The target was large ribosomal subunit protein uL13, from bacteria.

Target sequence: MNREIHTIDAAGVSLGRVATQVAVLLMGKNKASYVPYKDEGDKVVITNYSKMKFTGANKMEQKRYYRPTKRVGGLKSETLRDLWDRRPEEVLKRAVLGMLPKNTLRKAMIKRLSINDSTE

Starting nanobody, numbered sequentially along the chain: QVQLQESGGGLVQPGGSLRLSCAASGFTIEDYWMYWVRQAPEKGLEWVSTIGAYVNVMYYKDSVKGRFTVSRDNAKNTLYLQMNSLKPEDAAQYYCARGKEPGIPSGDYAYRGQGTQVTVSS

Predicted complex (target, then binder):
């Protein structure tokens, strides 16, 4: 199977809108041949994510992300702003993951996502 | 009320160019997957090009790749199809179509305009 590569310019587009459309492409919902049990989606590259807009005045401070620590039972959290400042690609990846179906194809779909800020 | 109005068709010689416009009203064109389709005499409706909602992901029928370019101007709420290197086989009534729901691709083309005629003759 030959997969196409789609480059998405995220400049000026909200995180949610970028994530929903990236998910559509990764799932292959844009294709006439789409069926939910086959992974025929394309590769997606997100560019210019530093120029995305975030809608909602308090979203940057209110949304929290969690990650495990090395301690048994440990869980660290941070705001969207904190994660965006530290690892913006992880914010994008998690947003797209949240839009993908929770099935056995999810891992393969997300692996086709690349995130770059070095192109137009 | 959703309305699409195509324009920009006409008569051109082979190798010529045309730019089709599709003015949209009753909805925000940025929010929808948009399509160009065409119908020649004695033929069914044929898909030509697609542009995705919110982001500019574009698809083309193989026979028009490199010759046609789809685009939209969100400020004017208008979809365009730039057609270069036109061939007699491109002659048809051209329609723009909208996806059924915001952000969701749809291939039924139920929301389309009256079309604009493109004629290619030597």
């Amino acid at each position: 199977m030959n997969r196409e590569i789609h480059t998405i310019d995220a400049a000026g587009v909200s995180l949610g809108r970028v994530a929903t459309q990236v998910a559509v492409l990764l799932m292959g919902k844009n294709k006439a041949s789409y069926v939910p049990y086959k992974d025929e989606g394309d590769k997606v590259v997100i560019t210019n994510y530093s120029k995305m807009k975030f809608t909602g005045a308090n979203k940057m401070e209110q949304k929290r992300y969690y990650r495990p620590t090395k301690r048994v039972g440990g869980l660290k959290s941070e705001t969207l702003r904190d994660l965006w400042d530290r690892r913006p690609e992880e914010v994008l990846k998690r947003a797209v993951l949240g839009m993908l179906p929770k099935n056995t194809l999810r891992k393969a779909m997300i692996k086709r996502l690349s995130i770059n800020d070095s192109t137009e | 009320q959703v309305q699409l109005q195509e324009s920009g068709g006409g008569l051109v010689q082979p190798g010529g160019s045309l730019r089709l416009s599709c003015a949209a009203s009753g909805f925000t064109i940025e929010d929808y997957w948009m399509y160009w389709v065409r119908q020649a005499p004695e033929k069914g409706l044929e898909w030509v090009s697609t542009i995705g909602a919110y982001v500019n992901v574009m698809y083309y029928k193989d026979s028009v790749k490199g010759r046609f370019t789809v685009s939209r101007d969100n400020a004017k709420n208008t979809l365009y199809l730039q057609m270069n290197s036109l061939k007699p086989e491109d002659a048809a009534q051209y329609y723009c179509a909208r996806g059924k729901e915001p952000g969701i691709p749809s291939g039924d083309y139920a929301y389309r305009g009256q079309g604009t005629q493109v004629t290619v003759s030597s």

All structures and outcomes described here were predicted computationally, and none has been tested by experiment.

## Mutant 1: Tyr59Asn and Pro105Ala

Combining Tyr59Asn in CDR2 with Pro105Ala in CDR3 gave a large predicted loss against the starting design, which remained the baseline. Tyr59 had hydrogen-bonded to the target's His6 and Asn30, while Pro105 had rested against its Val24, Lys29 and Asn30. The mutant could not be placed reliably on the target. Removing either ring could have cost packing, but the two effects were not separable.

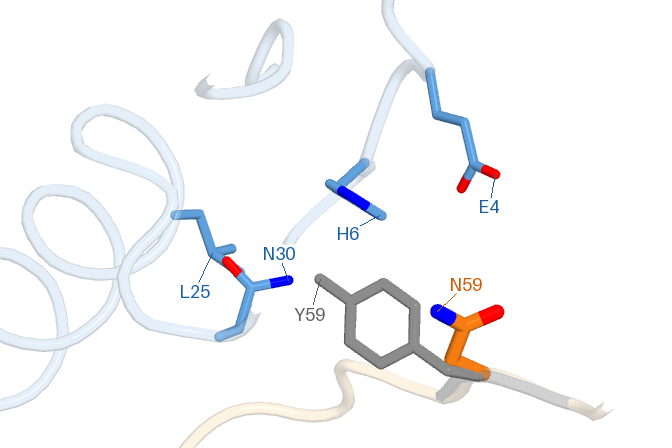
Tyr59Asn overlaid on the baseline pose, with the old side chain gray, the new one orange, and target Glu4, His6, Leu25 and Asn30 blue. Only one of the repeated predictions is pictured each time, with dashes for its possible hydrogen bonds; the text goes by what most predictions agree on, which may be fewer bonds.

## Mutant 2: Tyr54Trp and Gly107His

With Tyr54Trp in CDR2 and Gly107His in CDR3, the nanobody was predicted to bind far more tightly and became the baseline. Trp54 lay against target Arg17 and Gln21, as the tyrosine had. Gly107 had made no stable contact, whereas His107 hydrogen-bonded to the backbone of target Lys29 and covered Asn30, Lys31 and Ala32. The binder's Tyr59 also gained packing against target Asn30. Fuller engagement of this target loop plausibly helped, although neither edit was tested alone.

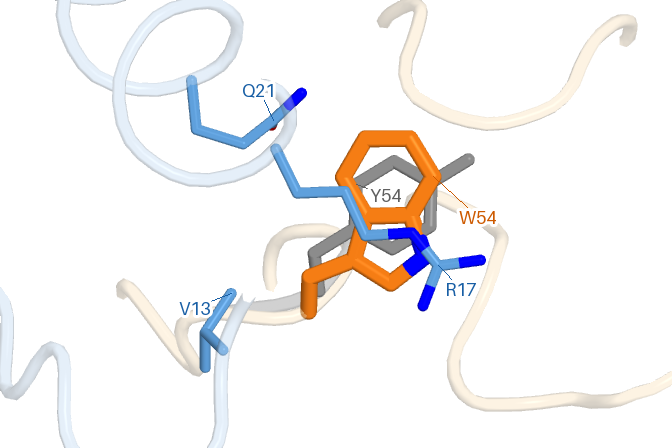
Tyr54Trp beside target Val13, Arg17 and Gln21.

## Mutant 3: Gly103Tyr

The CDR3 mutant Gly103Tyr ranked far lower and was discarded. Position 103 kept its backbone hydrogen bond to target Gln21, and the new ring even reached target Thr20, so the contacts did not explain the loss. A bulky residue may have strained the loop where it approached the target helix.

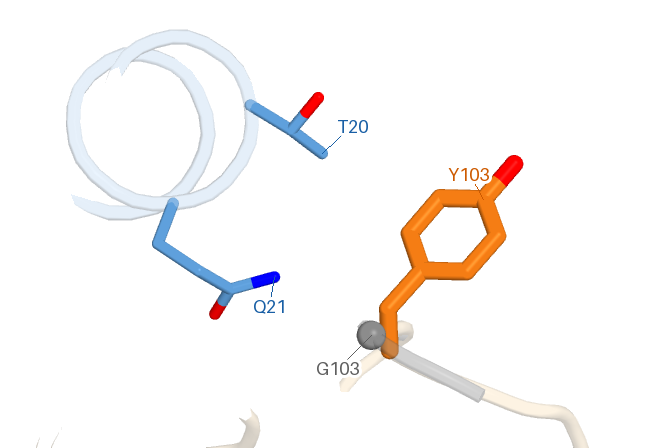
Gly103Tyr with target Thr20 and Gln21.

## Mutant 4: Gly103Asp

Gly103Asp was predicted to impair binding severely, so glycine was retained. The backbone bond to target Gln21 survived, but the binder's Trp54 lost its packing against that residue. Aspartate may have crowded the site or brought a charge into a poorly solvated space.

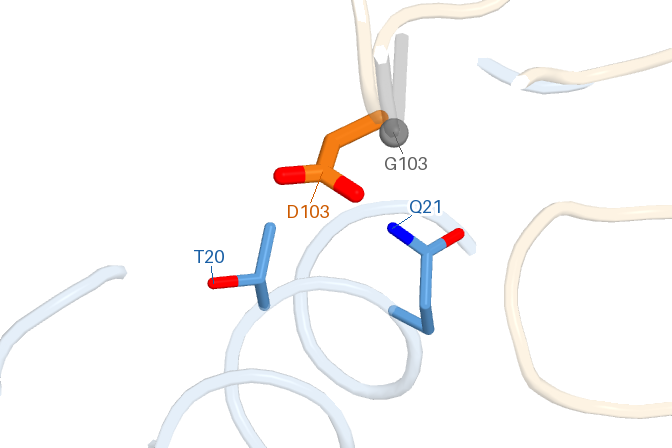
Gly103Asp with target Thr20 and Gln21.

## Mutant 5: His107Tyr

His107Tyr made the nanobody less likely to bind, by the model, and was not kept. Tyrosine hydrogen-bonded to the target backbone at Asn30 and Lys31 instead of Lys29. It still lay against Lys31 and Ala32 but lost the packing with Asn30, suggesting that the smaller imidazole ring fitted this loop better.

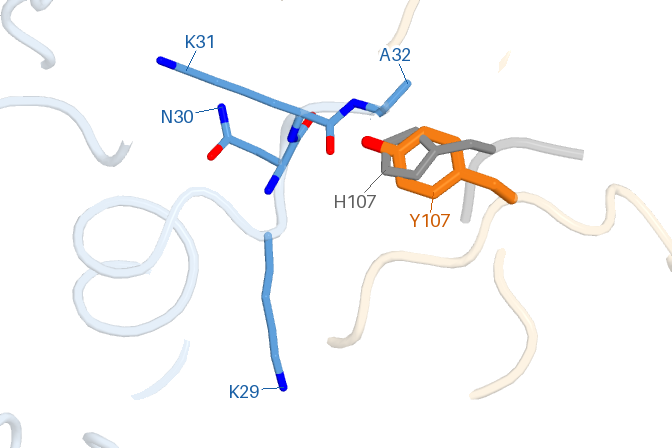
His107Tyr beside target Lys29, Asn30, Lys31 and Ala32.

## Mutant 6: Trp54Phe and Tyr59Leu

The CDR2 edits Trp54Phe and Tyr59Leu produced a predicted gain, and both entered the baseline. Phe54 preserved the packing against target Arg17 and Gln21, so one ring appeared sufficient to cover these long side chains. Leu59 gave up the tyrosine's hydrogen bonds and only grazed target His6 and Asn30, while the binder's Val57 lost contact with His6. These reduced contacts did not account for the gain, and neither edit could be credited individually.

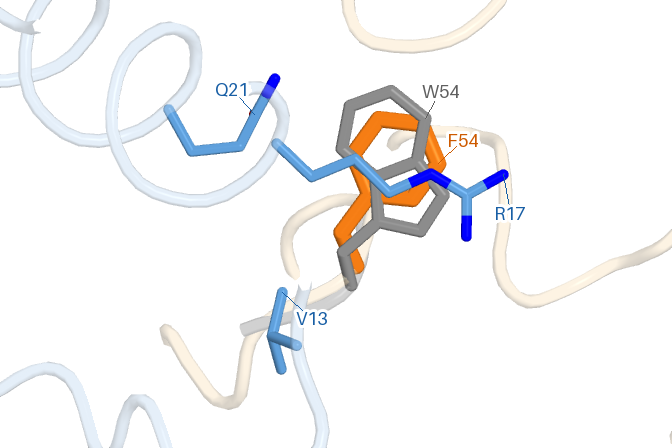
Trp54Phe with target Val13, Arg17 and Gln21.

## Mutant 7: Asp31Arg

Asp31Arg, in CDR1, left predicted binding essentially unchanged, and the baseline stood. The edit replaced a salt bridge to target Arg17 with two neighbouring positive charges. Tolerance of this reversal suggested that the bridge contributed little, perhaps because water screened the charges.

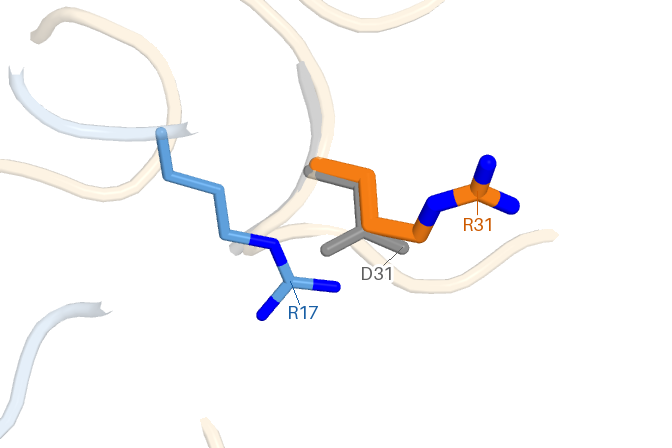
Asp31Arg near target Arg17.

## Mutant 8: Val55Ile and Val57Tyr

The mutant carrying Val55Ile and Val57Tyr in CDR2 was predicted to bind far more weakly and was set aside. The valines had covered a largely hydrophobic target patch, with Val55 on Ile8, Val13 and Gln21, and Val57 on Ile8 and Leu25. Ile55 lost the Val13 contact, while Tyr57 added packing against target His6 and a hydrogen bond to target Asn30. Despite those additions, one or both larger side chains may have prevented the loop from seating closely.

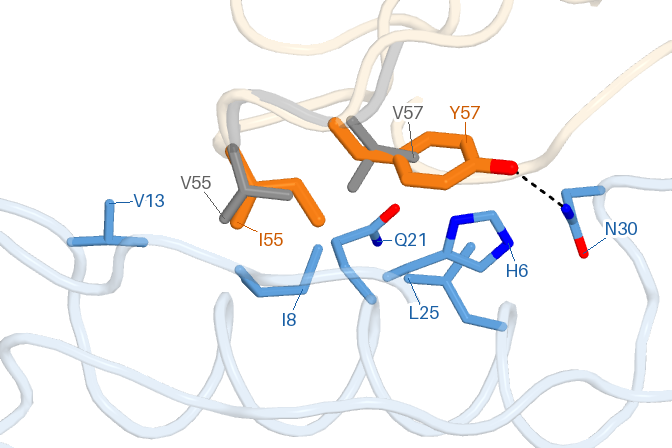
Val57Tyr and Val55Ile among target His6, Ile8, Val13, Gln21, Leu25 and Asn30.

## Mutant 9: Asp31Tyr and Gly103Asn

Together, Asp31Tyr and Gly103Asn ranked far below the baseline, and neither was kept. Tyr31 traded the salt bridge for marginal contact with target Arg17. Asn103 maintained the backbone bond to target Gln21, but the binder's Phe54 and Val55 lost their packing against target Gln21 and Val13, respectively. The resemblance to Gly103Asp pointed to position 103, without excluding an effect of Tyr31.

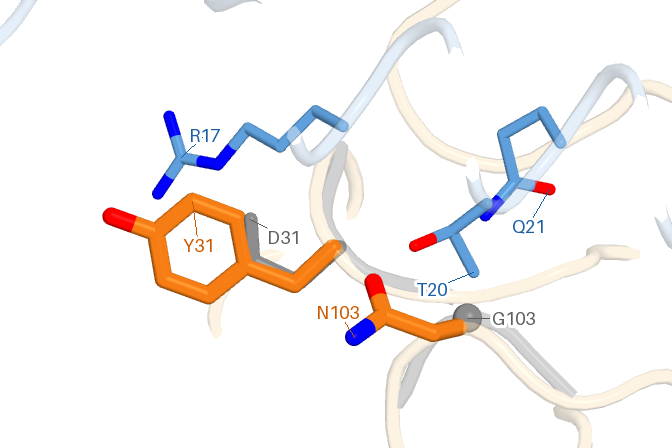
Gly103Asn and Asp31Tyr with target Arg17, Thr20 and Gln21.

## Mutant 10: Val55Tyr and Pro105Tyr

Val55Tyr with Pro105Tyr caused a large predicted loss and was rejected. In the baseline, Val55 met target Ile8, Val13 and Gln21, and Pro105 met target Val24, Lys29 and Asn30. Tyrosine may have been too large for either site, but the modelled complex was too uncertain to show new contacts.

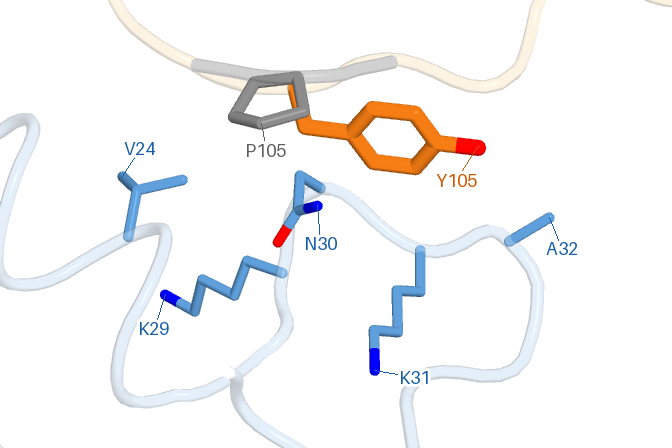
Pro105Tyr overlaid on the baseline pose, with target Val24, Lys29, Asn30, Lys31 and Ala32.

## Mutant 11: Leu59Ser

Leu59Ser ranked about level with the baseline, which kept its leucine. The light contacts with target His6 and Asn30 disappeared, while the binder's Val57 regained His6. Position 59 therefore seemed to carry little of the interface in this background.

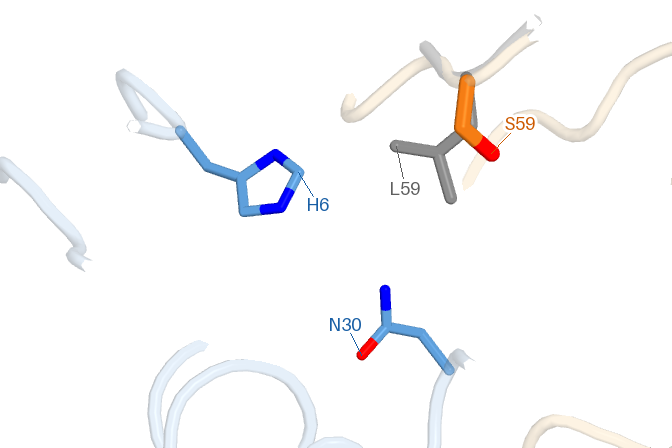
Leu59Ser near target His6 and Asn30.

## Mutant 12: Leu59Gln and Gly103Ser

Pairing Leu59Gln with Gly103Ser made no appreciable difference to predicted binding, and the baseline was unchanged. Gln59 lay against target Asn30 and hydrogen-bonded to it, and Ser103 kept the backbone bond to target Gln21. Elsewhere in the binder, Val57 reached target His6 and Asp31 lost its bridge to target Arg17. Serine was apparently small enough for position 103, although compensation by Gln59 remained possible.

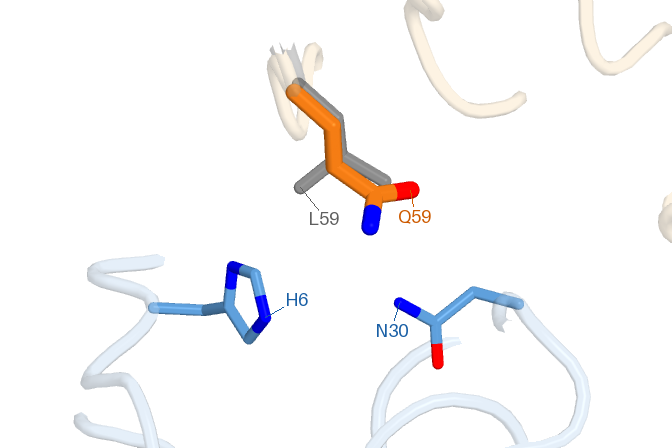
Leu59Gln near target His6 and Asn30.

## Mutant 13: Trp33Gln and Pro105Thr

Trp33Gln in CDR1, together with Pro105Thr, made binding much less likely by the model, and both were dropped. Trp33 had hydrogen-bonded to target Gln21 and, like Pro105, had leaned on target Val24 and Asn30. No dependable binding geometry emerged, possibly because the polar replacements could not reproduce the surface formed by the indole and proline rings.

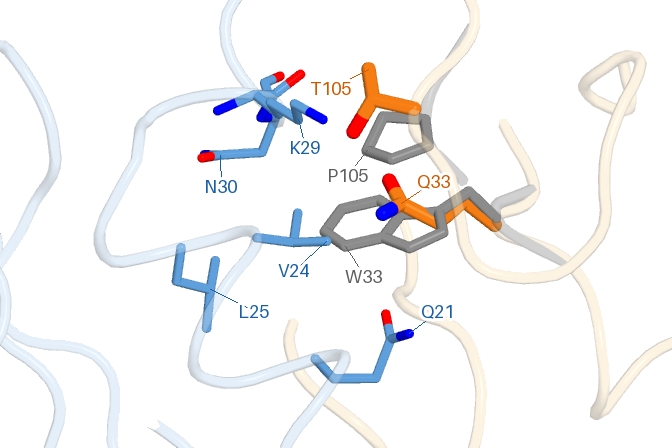
Pro105Thr and Trp33Gln overlaid on the baseline pose, with target Gln21, Val24, Leu25, Lys29 and Asn30.

## Mutant 14: Ala53Ser

The CDR2 edit Ala53Ser was predicted to impair binding and was not adopted. Alanine had only brushed target Gln21, whereas serine hydrogen-bonded to it. The bridge from binder Asp31 to target Arg17 was lost, although it had earlier appeared dispensable. The new bond may not have repaid the cost of stripping water from the hydroxyl.

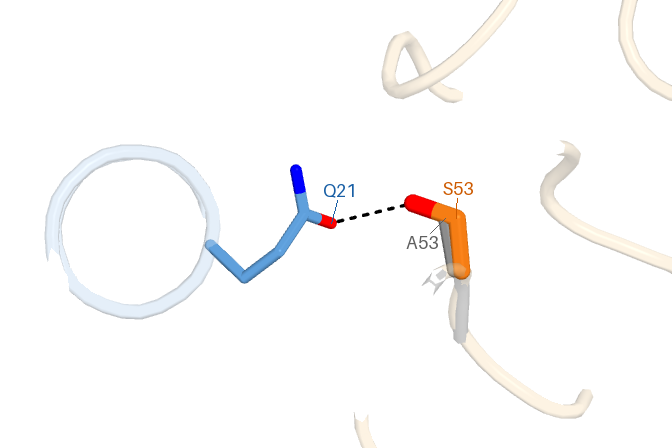
Ala53Ser beside target Gln21.

## Mutant 15: Trp33Met and Pro105Glu

With Trp33Met and Pro105Glu, the nanobody ranked far lower, leaving the baseline in place. Its position on the target was unresolved. Methionine lacks the indole NH available for bonding to target Gln21, and glutamate would put a charge where proline had met target Val24, so either edit could have been responsible.

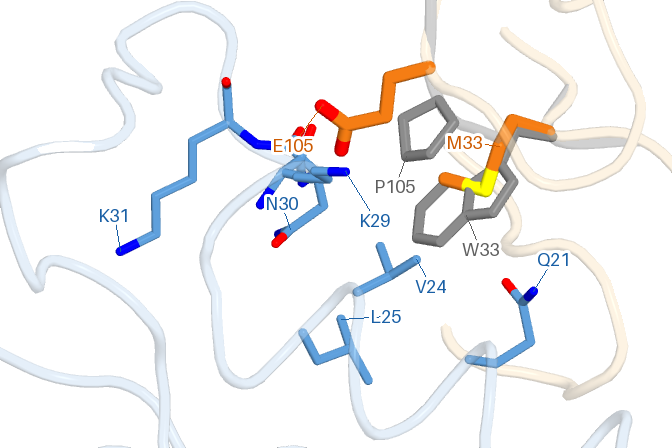
Pro105Glu and Trp33Met overlaid on the baseline pose, with target Gln21, Val24, Leu25, Lys29, Asn30 and Lys31.

## Mutant 16: Gly52Ala

The CDR2 mutant Gly52Ala was predicted to bind more tightly and became the baseline. Neither glycine nor alanine made persistent contact with the target, but the binder's Val57 gained target His6 while its Val55 lost target Val13. The benefit was presumably indirect, with the added methyl group perhaps restricting the loop to a favorable shape.

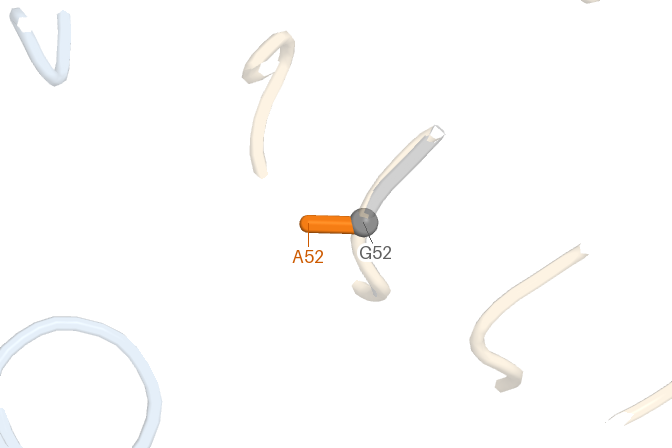
Gly52Ala, with no target residue near enough to be drawn.

## Mutant 17: Asp31Leu and Pro105Ile

Asp31Leu and Pro105Ile together brought a steep predicted loss and were not carried forward. The complex could not be modelled with confidence. Leucine could not form the bridge to target Arg17, but the neutral Asp31Arg result made loss of the proline the likelier cause. If so, hydrophobicity alone did not replace its rigid fit against target Val24, Lys29 and Asn30.

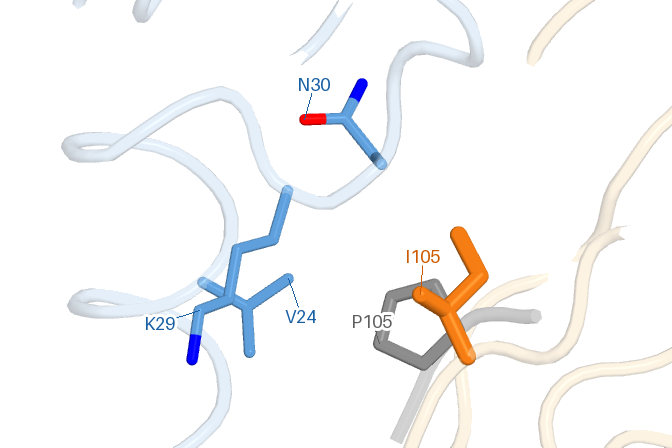
Pro105Ile overlaid on the baseline pose, with target Val24, Lys29 and Asn30.

## The final design and the target's preferences

Mutant 16 was the best design overall, ranking far above the start with a confidently predicted interface. Its net edits were Gly52Ala, Tyr54Phe, Tyr59Leu and Gly107His.

Final sequence: QVQLQESGGGLVQPGGSLRLSCAASGFTIEDYWMYWVRQAPEKGLEWVSTIAAFVNVMLYKDSVKGRFTVSRDNAKNTLYLQMNSLKPEDAAQYYCARGKEPGIPSHDYAYRGQGTQVTVSS

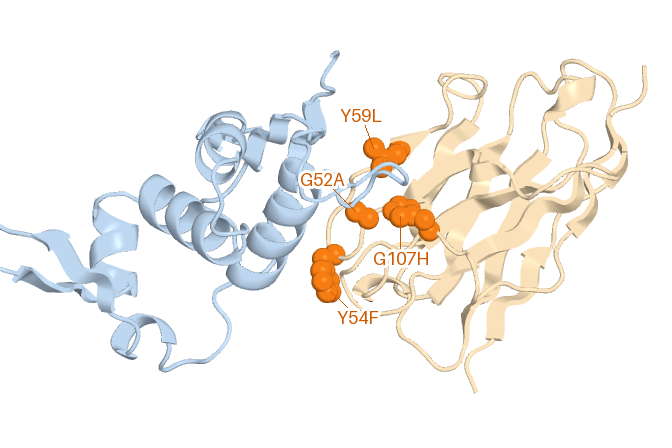
The final complex, with the target pale blue, the binder pale orange, and side chains that differ from the start as orange spheres.

The predictions favored a binder that covered the target's Arg17 to Leu25 helical face, the strand around Ile8 and the Lys29 to Ala32 loop. On the binder, this meant an aromatic ring at 54 against the helix, compact valines at 55 and 57 over the hydrophobic patch, and histidine rather than tyrosine at 107, bonding to the loop backbone. Trp33 and Pro105 spanned helix and loop, and every mutant replacing either ranked far lower, although neither was changed alone.

Small binder residues were favored at three positions: alanine at 52 and 53, and glycine, or possibly serine, at 103. Position 59 accepted several side chains, and 31 tolerated charge reversal. A salt bridge between framework Lys65 and target Glu4 appeared in the final model but was never probed. The predictions argued against larger residues at 103, a hydroxyl at 53 and enlarging both valines together, even where such edits added contacts.